Biochemist: The target is a peptidase M1 alanyl aminopeptidase C-terminal domain-containing protein from Pentapetalae.

Target sequence: MSNIPGNVENVRNLLSHPAFDLRNPNKVYSLIGGFCGSPVNFHAKDGSGYKFVGEIVMQLDQINPQVASRMVSAFSRWRRCDETRQNLAKAQLEKILSANGLSENVFEIASKSLAA

Starting nanobody: QLQLVESGGGLVQPGGSLRLSCEASGFLGNIKYMGWYRQAPGKQRELVAFIDSGGGTEYADSVKGRFTISRDNAKNTVYLQMNSLRPEDTAIYYCAALRSSGGRLNAYWGKGTPVTVSS

Predicted structure:
Amino acid sequence: MSNIPGNVENVRNLLSHPAFDLRNPNKVYSLIGGFCGSPVNFHAKDGSGYKFVGEIVMQLDQINPQVASRMVSAFSRWRRCDETRQNLAKAQLEKILSANGLSENVFEIASKSLAA
Amino acid sequence: QLQLVESGGGLVQPGGSLRLSCEASGFLGNIKYMGWYRQAPGKQRELVAFIDSGGGTEYADSVKGRFTISRDNAKNTVYLQMNSLRPEDTAIYYCAALRSSGGRLNAYWGKGTPVTVSS
């Protein structure tokens, strides 16, 4: 995944493409893992990367909770960020934890991330 | 139908203590977690503490060491002992019960009990 600002929309377009199969864990891990490994995109100062990953976690949780829980672990080191990014990442974890019908898998990882 | 009733909120000075109670009634089957969220005016609701069916507890970092969650199974009641209260603990505190069905958690909420910490 490229380290170019604004890459959220490129990844979003790839996810919505008819040929992309959200049920294929390896494709999801590769695409979203690449995004989360891009500091300029995942750690964007405005929080757009955190918001995007939070949205994807909630979508994936309806399809494959094990994949979703692995993706939510991208937030596990949120306390290592500056104060602004910490607040933005924490907000996504709290949004996830408030979702109706959240899988037990995602709940465990998200709640532990806030506790650690 | 599951109902949750919170009590114990109020006004307290910084450094003070409060004990919140949440009594559960109705259908109690398959509750995996019970605990507390809080929401300050204009802010997002946030996790405070949970207790699982086996007695395991988890706390938000901001309250760890100051708050203690516990359960009285005979009374179907969960408690939150809040010590060393700070102004930033000011919020409406909501009891939550998370019922497991098909590997998913459905949240049931009380009406909330307000806590104000001010000098």

Structural biologist: All structures and binding effects here are computed predictions, not experimental measurements.

Biochemist: Numbering each chain sequentially, what happens when the binder takes glutamate 58 to tyrosine and leucine 105 to isoleucine?

Structural biologist: It is predicted to bind about as well as the start, so neither mutation is kept. Binder Glu58 only grazes the target, whereas Tyr58 hydrogen-bonds to target Glu94 and rests against Leu114. However, binder residue 105 loses its backbone bond to target Gly101, and the pose shifts. Gains and losses may cancel.

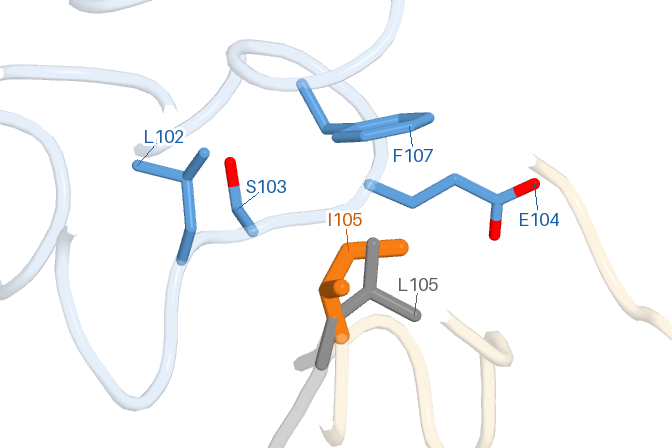
Leucine 105 to isoleucine, with the old side chain gray, the new one orange, and target Leu102, Glu104 and Phe107 blue. Dashes in these pictures mark polar contacts in a single prediction; some don't hold up in repeat predictions, and the text doesn't count them.

Biochemist: What about glutamate 58 to aspartate with leucine 98 to isoleucine?

Structural biologist: Predicted affinity hardly changes, and the start stays. Binder Asp58 meets target Ala115, and nearby binder residues pick up target Ala116. Binder Ile98 lies against target Phe107 as leucine did, consistent with their similar size and hydrophobicity.

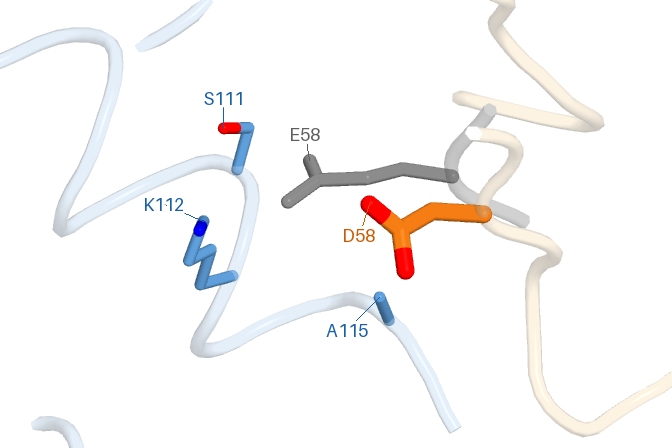
Glutamate 58 to aspartate, beside target Ser111, Lys112 and Ala115.

Biochemist: And arginine 104 to tyrosine with alanine 107 to threonine, both in CDR3?

Structural biologist: This design is predicted to bind better and becomes the best design so far. Binder residue 104 gives up its salt bridge to target Asp61 and its contacts with Gly101, but still hydrogen-bonds to the Asp61 backbone. Its ring now lies against target Pro65 and Ser103, and proline is often a good partner for aromatic rings. Binder Thr107 adds a backbone hydrogen bond to target Asn100, where alanine had no steady contact. Either mutation could be responsible.

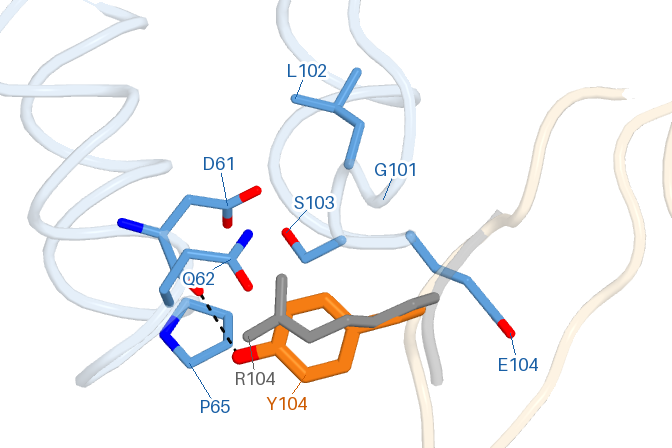
Arginine 104 to tyrosine, among target Asp61, Pro65, Gly101 and Ser103.

Biochemist: From there, what do glycine 103 to aspartate and tyrosine 104 to asparagine do?

Structural biologist: They are expected to reduce affinity sharply and are dropped. Binder Asn104 touches target Gly101 but loses tyrosine's contacts with Asp61, Pro65 and Ser103. Binder Asp103 keeps the backbone bond to target Glu104, while binder Ser100 loses its bond to that glutamate. Both the missing ring and the replaced glycine may matter.

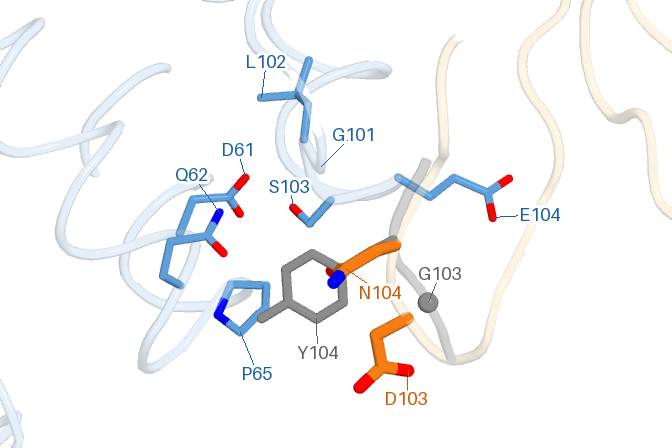
Tyrosine 104 to asparagine and glycine 103 to aspartate, near target Pro65, Gly101 and Glu104.

Biochemist: How does lysine 32 to asparagine fare alongside tyrosine 104 to serine?

Structural biologist: That design is predicted to bind far worse and is set aside. No reliable pose emerges, so I can only reason from what is removed: the salt bridge from CDR1 to target Glu104, and the ring against target Pro65 and Ser103.

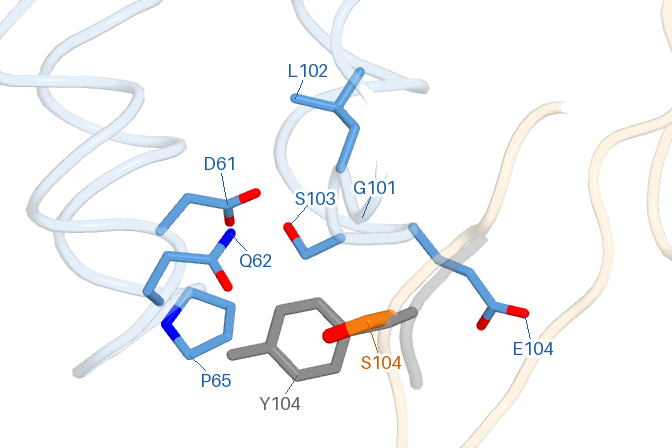
Tyrosine 104 to serine, with target Asp61, Pro65 and Ser103.

Biochemist: What about tyrosine 33 to glutamate and serine 100 to glutamate?

Structural biologist: The pair is expected to reduce affinity greatly, so neither stays. Beforehand, binder Tyr33 leans on target Phe107 and binder Ser100 hydrogen-bonds to target Glu104. The new arrangement is uncertain, but the mutations plausibly sacrifice aromatic packing and bring repelling charges toward target Glu104 and Glu108.

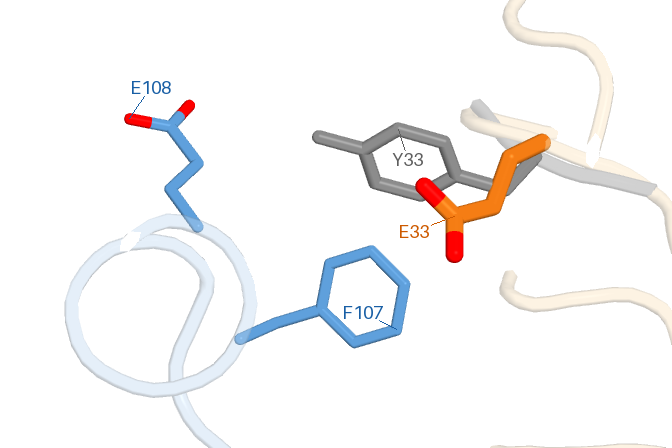
Tyrosine 33 to glutamate, overlaid on the earlier pose beside target Phe107 and Glu108.

Biochemist: And tyrosine 104 to threonine with threonine 107 to serine?

Structural biologist: This one is predicted to bind worse and is not kept. Binder Ser107 preserves the backbone bond to target Asn100, but Thr104 contacts target Gly101 in place of Asp61, Pro65 and Ser103, probably for lack of reach. A salt bridge from binder Glu58 to target Lys112 also goes.

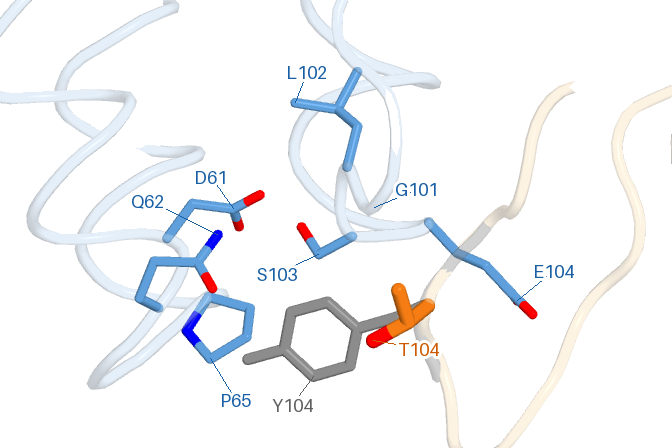
Tyrosine 104 to threonine, near target Asp61, Pro65 and Gly101.

Biochemist: What comes of tyrosine 33 to glutamine and tyrosine 104 to arginine?

Structural biologist: The design is predicted to bind much worse, so both tyrosines remain. It cannot be placed on the target with confidence. Arginine 104 is compatible with a defined pose in the start, which suggests that removing binder Tyr33 from target Phe107 contributes.

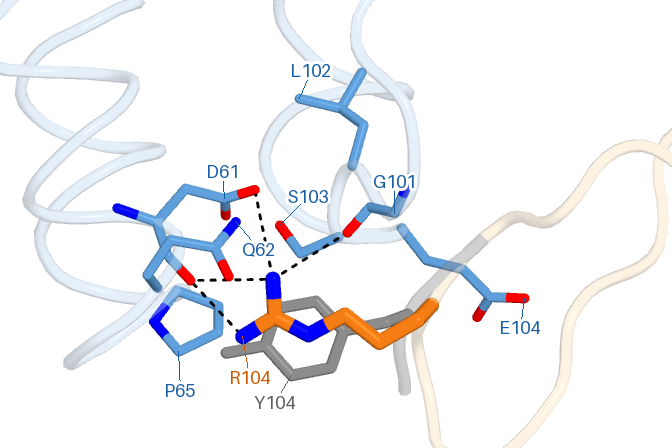
Tyrosine 104 to arginine, with target Asp61, Pro65 and Ser103.

Biochemist: How about lysine 32 to arginine and serine 100 to tyrosine?

Structural biologist: Expected affinity is about the same, and neither is adopted. Binder Arg32 conserves the positive charge and the salt bridge to target Glu104. Binder Tyr100 trades a hydrogen bond to that glutamate for packing, while binder Tyr33 gains hydrogen bonds to target Glu104 and Glu108, perhaps compensating.

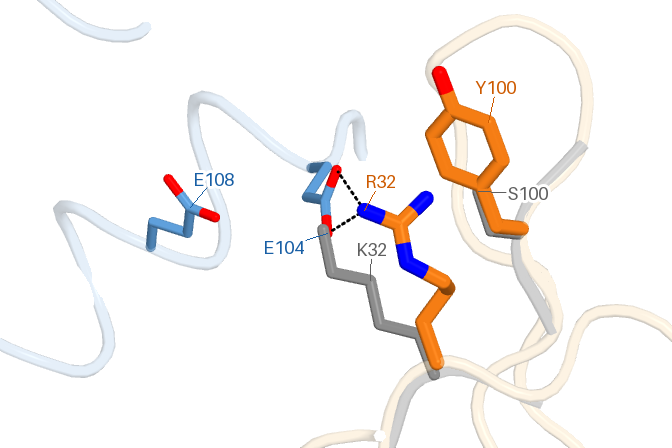
Lysine 32 to arginine and serine 100 to tyrosine, beside target Glu104 and Glu108.

Biochemist: And phenylalanine 50 to methionine with asparagine 106 to threonine?

Structural biologist: Predicted binding is essentially unchanged, so the best design so far stands. In CDR2, Met50 keeps the hydrophobic contact with target Phe107, though not the packing against Ser111, so a ring may be dispensable here. Binder residue 106 only skims the target either way.

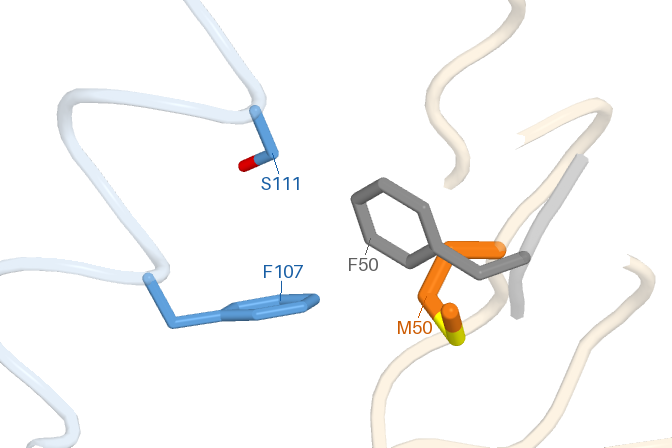
Phenylalanine 50 to methionine, with target Phe107 and Ser111.

Biochemist: What do tyrosine 59 to alanine and serine 100 to asparagine give?

Structural biologist: A design predicted to bind about equally well, which is not carried forward. Binder Asn100 maintains serine's hydrogen bond to target Glu104. Binder residue 59 merely brushes target Ala115 before and after, so its ring seems to add little.

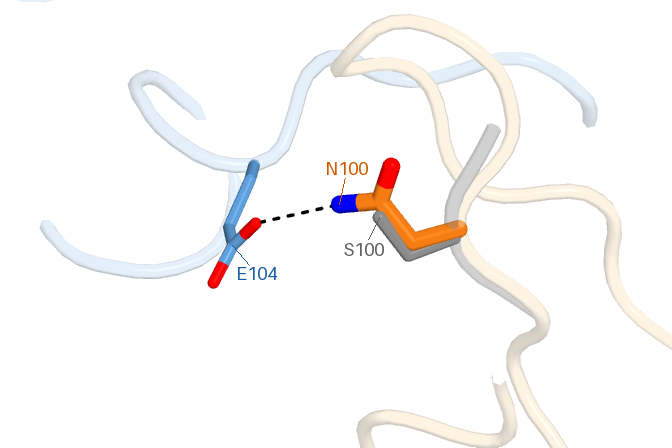
Serine 100 to asparagine, beside target Glu104.

Biochemist: And tyrosine 59 to valine with serine 100 to threonine?

Structural biologist: Together they are expected to enhance affinity, and both join the best design so far. Binder Thr100 retains a hydroxyl and the hydrogen bond to target Glu104, while Val59 lightly touches target Ala115 and now Ala116. Such similar contacts do not explain the gain.

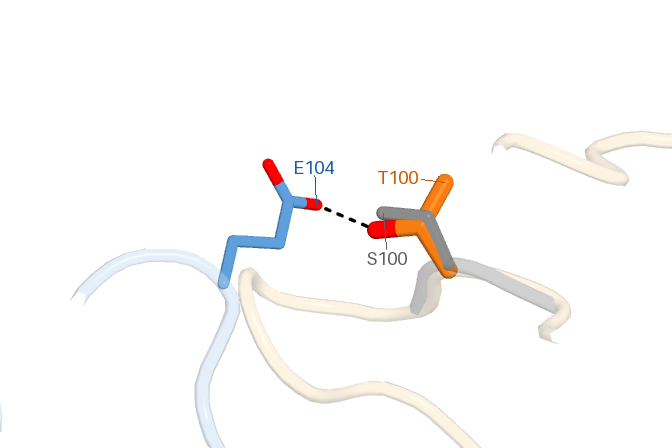
Serine 100 to threonine, beside target Glu104.

Biochemist: What happens with glycine 103 to arginine and tyrosine 104 to asparagine?

Structural biologist: The nanobody is predicted to bind far worse, and both are discarded. Binder Asn104 contacts target Gly101 instead of Asp61, Gln62, Pro65 and Ser103. Binder Arg103 keeps its backbone bond to target Glu104, but binder Thr100 loses its hydrogen bond there. Aspartate at 103 gives the same pattern, so charge alone is an unlikely explanation.

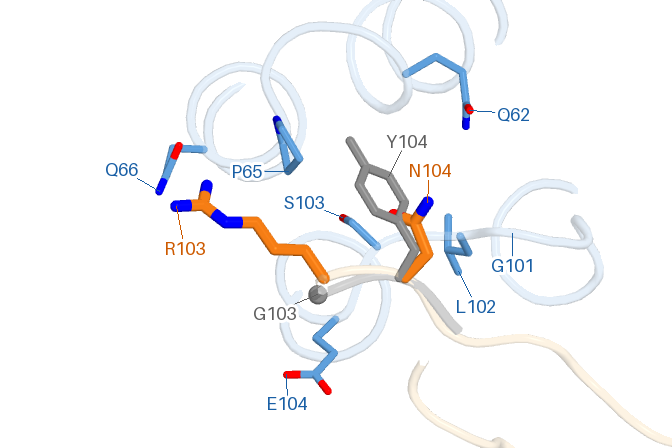
Tyrosine 104 to asparagine and glycine 103 to arginine, near target Gln62, Pro65 and Glu104.

Biochemist: What about valine 59 to tyrosine and tyrosine 104 to arginine?

Structural biologist: These are expected to reduce affinity and are left behind. Binder Arg104 regains the salt bridge to target Asp61 and the contacts with Gly101, but forfeits packing against Gln62, Pro65 and Ser103. Binder Tyr59 scarcely reaches the target, and its neighbors Asp61 and Lys64 lose target Ala116. Either region could account for the drop.

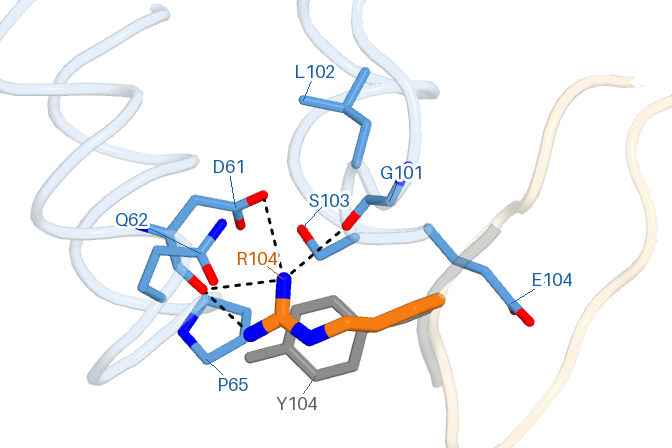
Tyrosine 104 to arginine, among target Asp61, Gln62, Pro65 and Gly101.

Biochemist: How do glutamate 58 to tryptophan and leucine 98 to phenylalanine fare?

Structural biologist: With them the design is predicted to bind much worse, so neither is kept. Binder Trp58 settles against target Ala115, which glutamate only grazed, and Phe98 still meets target Phe107. Packing against target Ala91 and Ala116 is lost elsewhere. The combined bulk may disturb the fit, though the contacts do not clearly explain so large a drop.

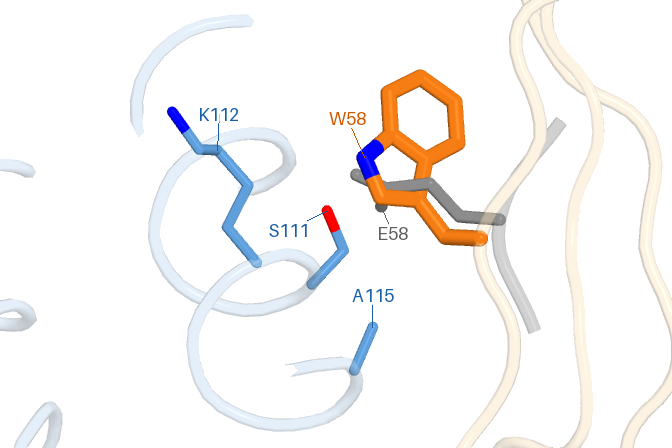
Glutamate 58 to tryptophan, beside target Ser111, Lys112 and Ala115.

Biochemist: And asparagine 106 to tyrosine with threonine 107 to isoleucine?

Structural biologist: This pair is expected to enhance affinity, and both are kept. Binder Tyr106 lies against target Gly101, which asparagine hardly reached, and binder Tyr104 now touches it too. Glycine's exposed backbone may suit a flat ring. Binder Ile107 retains the backbone bond to target Asn100 and adds packing against Ser98. Closer coverage of this stretch probably helps, but neither mutation can take sole credit.

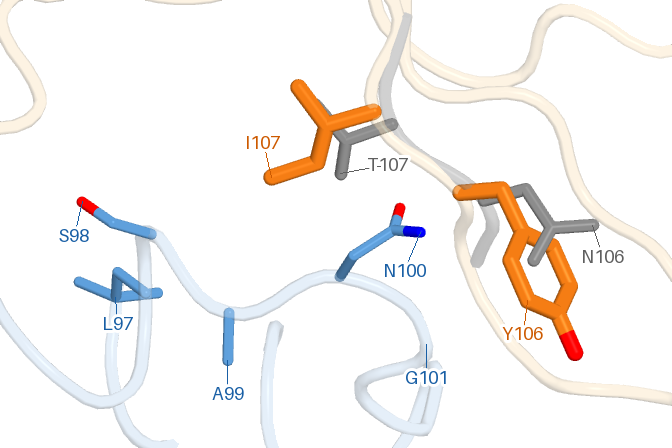
Threonine 107 to isoleucine and asparagine 106 to tyrosine, along target Ser98, Asn100 and Gly101.

Biochemist: Which design is best overall?

Structural biologist: That one, which is predicted to bind far better than the start and has a confidently modelled interface. Its net mutations are tyrosine 59 to valine, serine 100 to threonine, arginine 104 to tyrosine, asparagine 106 to tyrosine and alanine 107 to isoleucine.

Final sequence: QLQLVESGGGLVQPGGSLRLSCEASGFLGNIKYMGWYRQAPGKQRELVAFIDSGGGTEVADSVKGRFTISRDNAKNTVYLQMNSLRPEDTAIYYCAALRTSGGYLYIYWGKGTPVTVSS

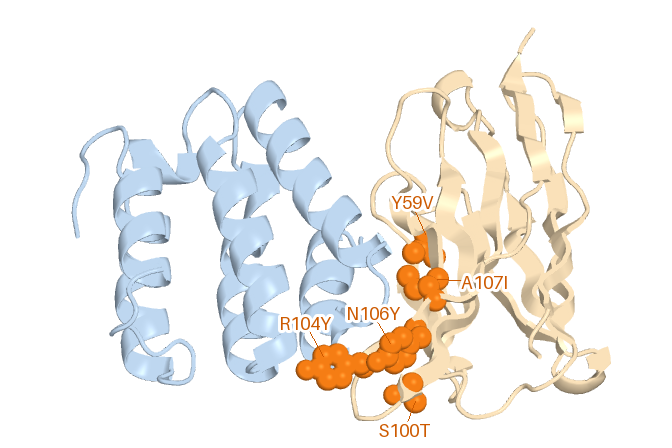
The whole final complex, with the target pale blue, the binder pale orange and side chains that differ from the start as orange spheres.

Biochemist: So what does this target want from a binder?

Structural biologist: The predictions favor surrounding target Glu104 with a positive charge at binder position 32 and a neutral hydrogen-bonding residue at 100. They favor covering target Phe107 with binder Tyr33 and hydrophobic side chains at 50, 98 and 105. In CDR3, they prefer Tyr104 against target Pro65 and Ser103, and Tyr106 with Ile107 along target Ser98 to Gly101. Binder Val59 sits by the target's C-terminus. The unvaried framework adds salt bridges from Glu46 and Asp61 to target Lys90 and Arg79, respectively.

Because the mutations come in pairs, individual preferences are inferences. Still, the predictions argue against replacing binder Tyr33 or Tyr104, removing the charge at 32, putting an acid at 100 or a charged residue at 103, and combining large aromatics at 58 and 98.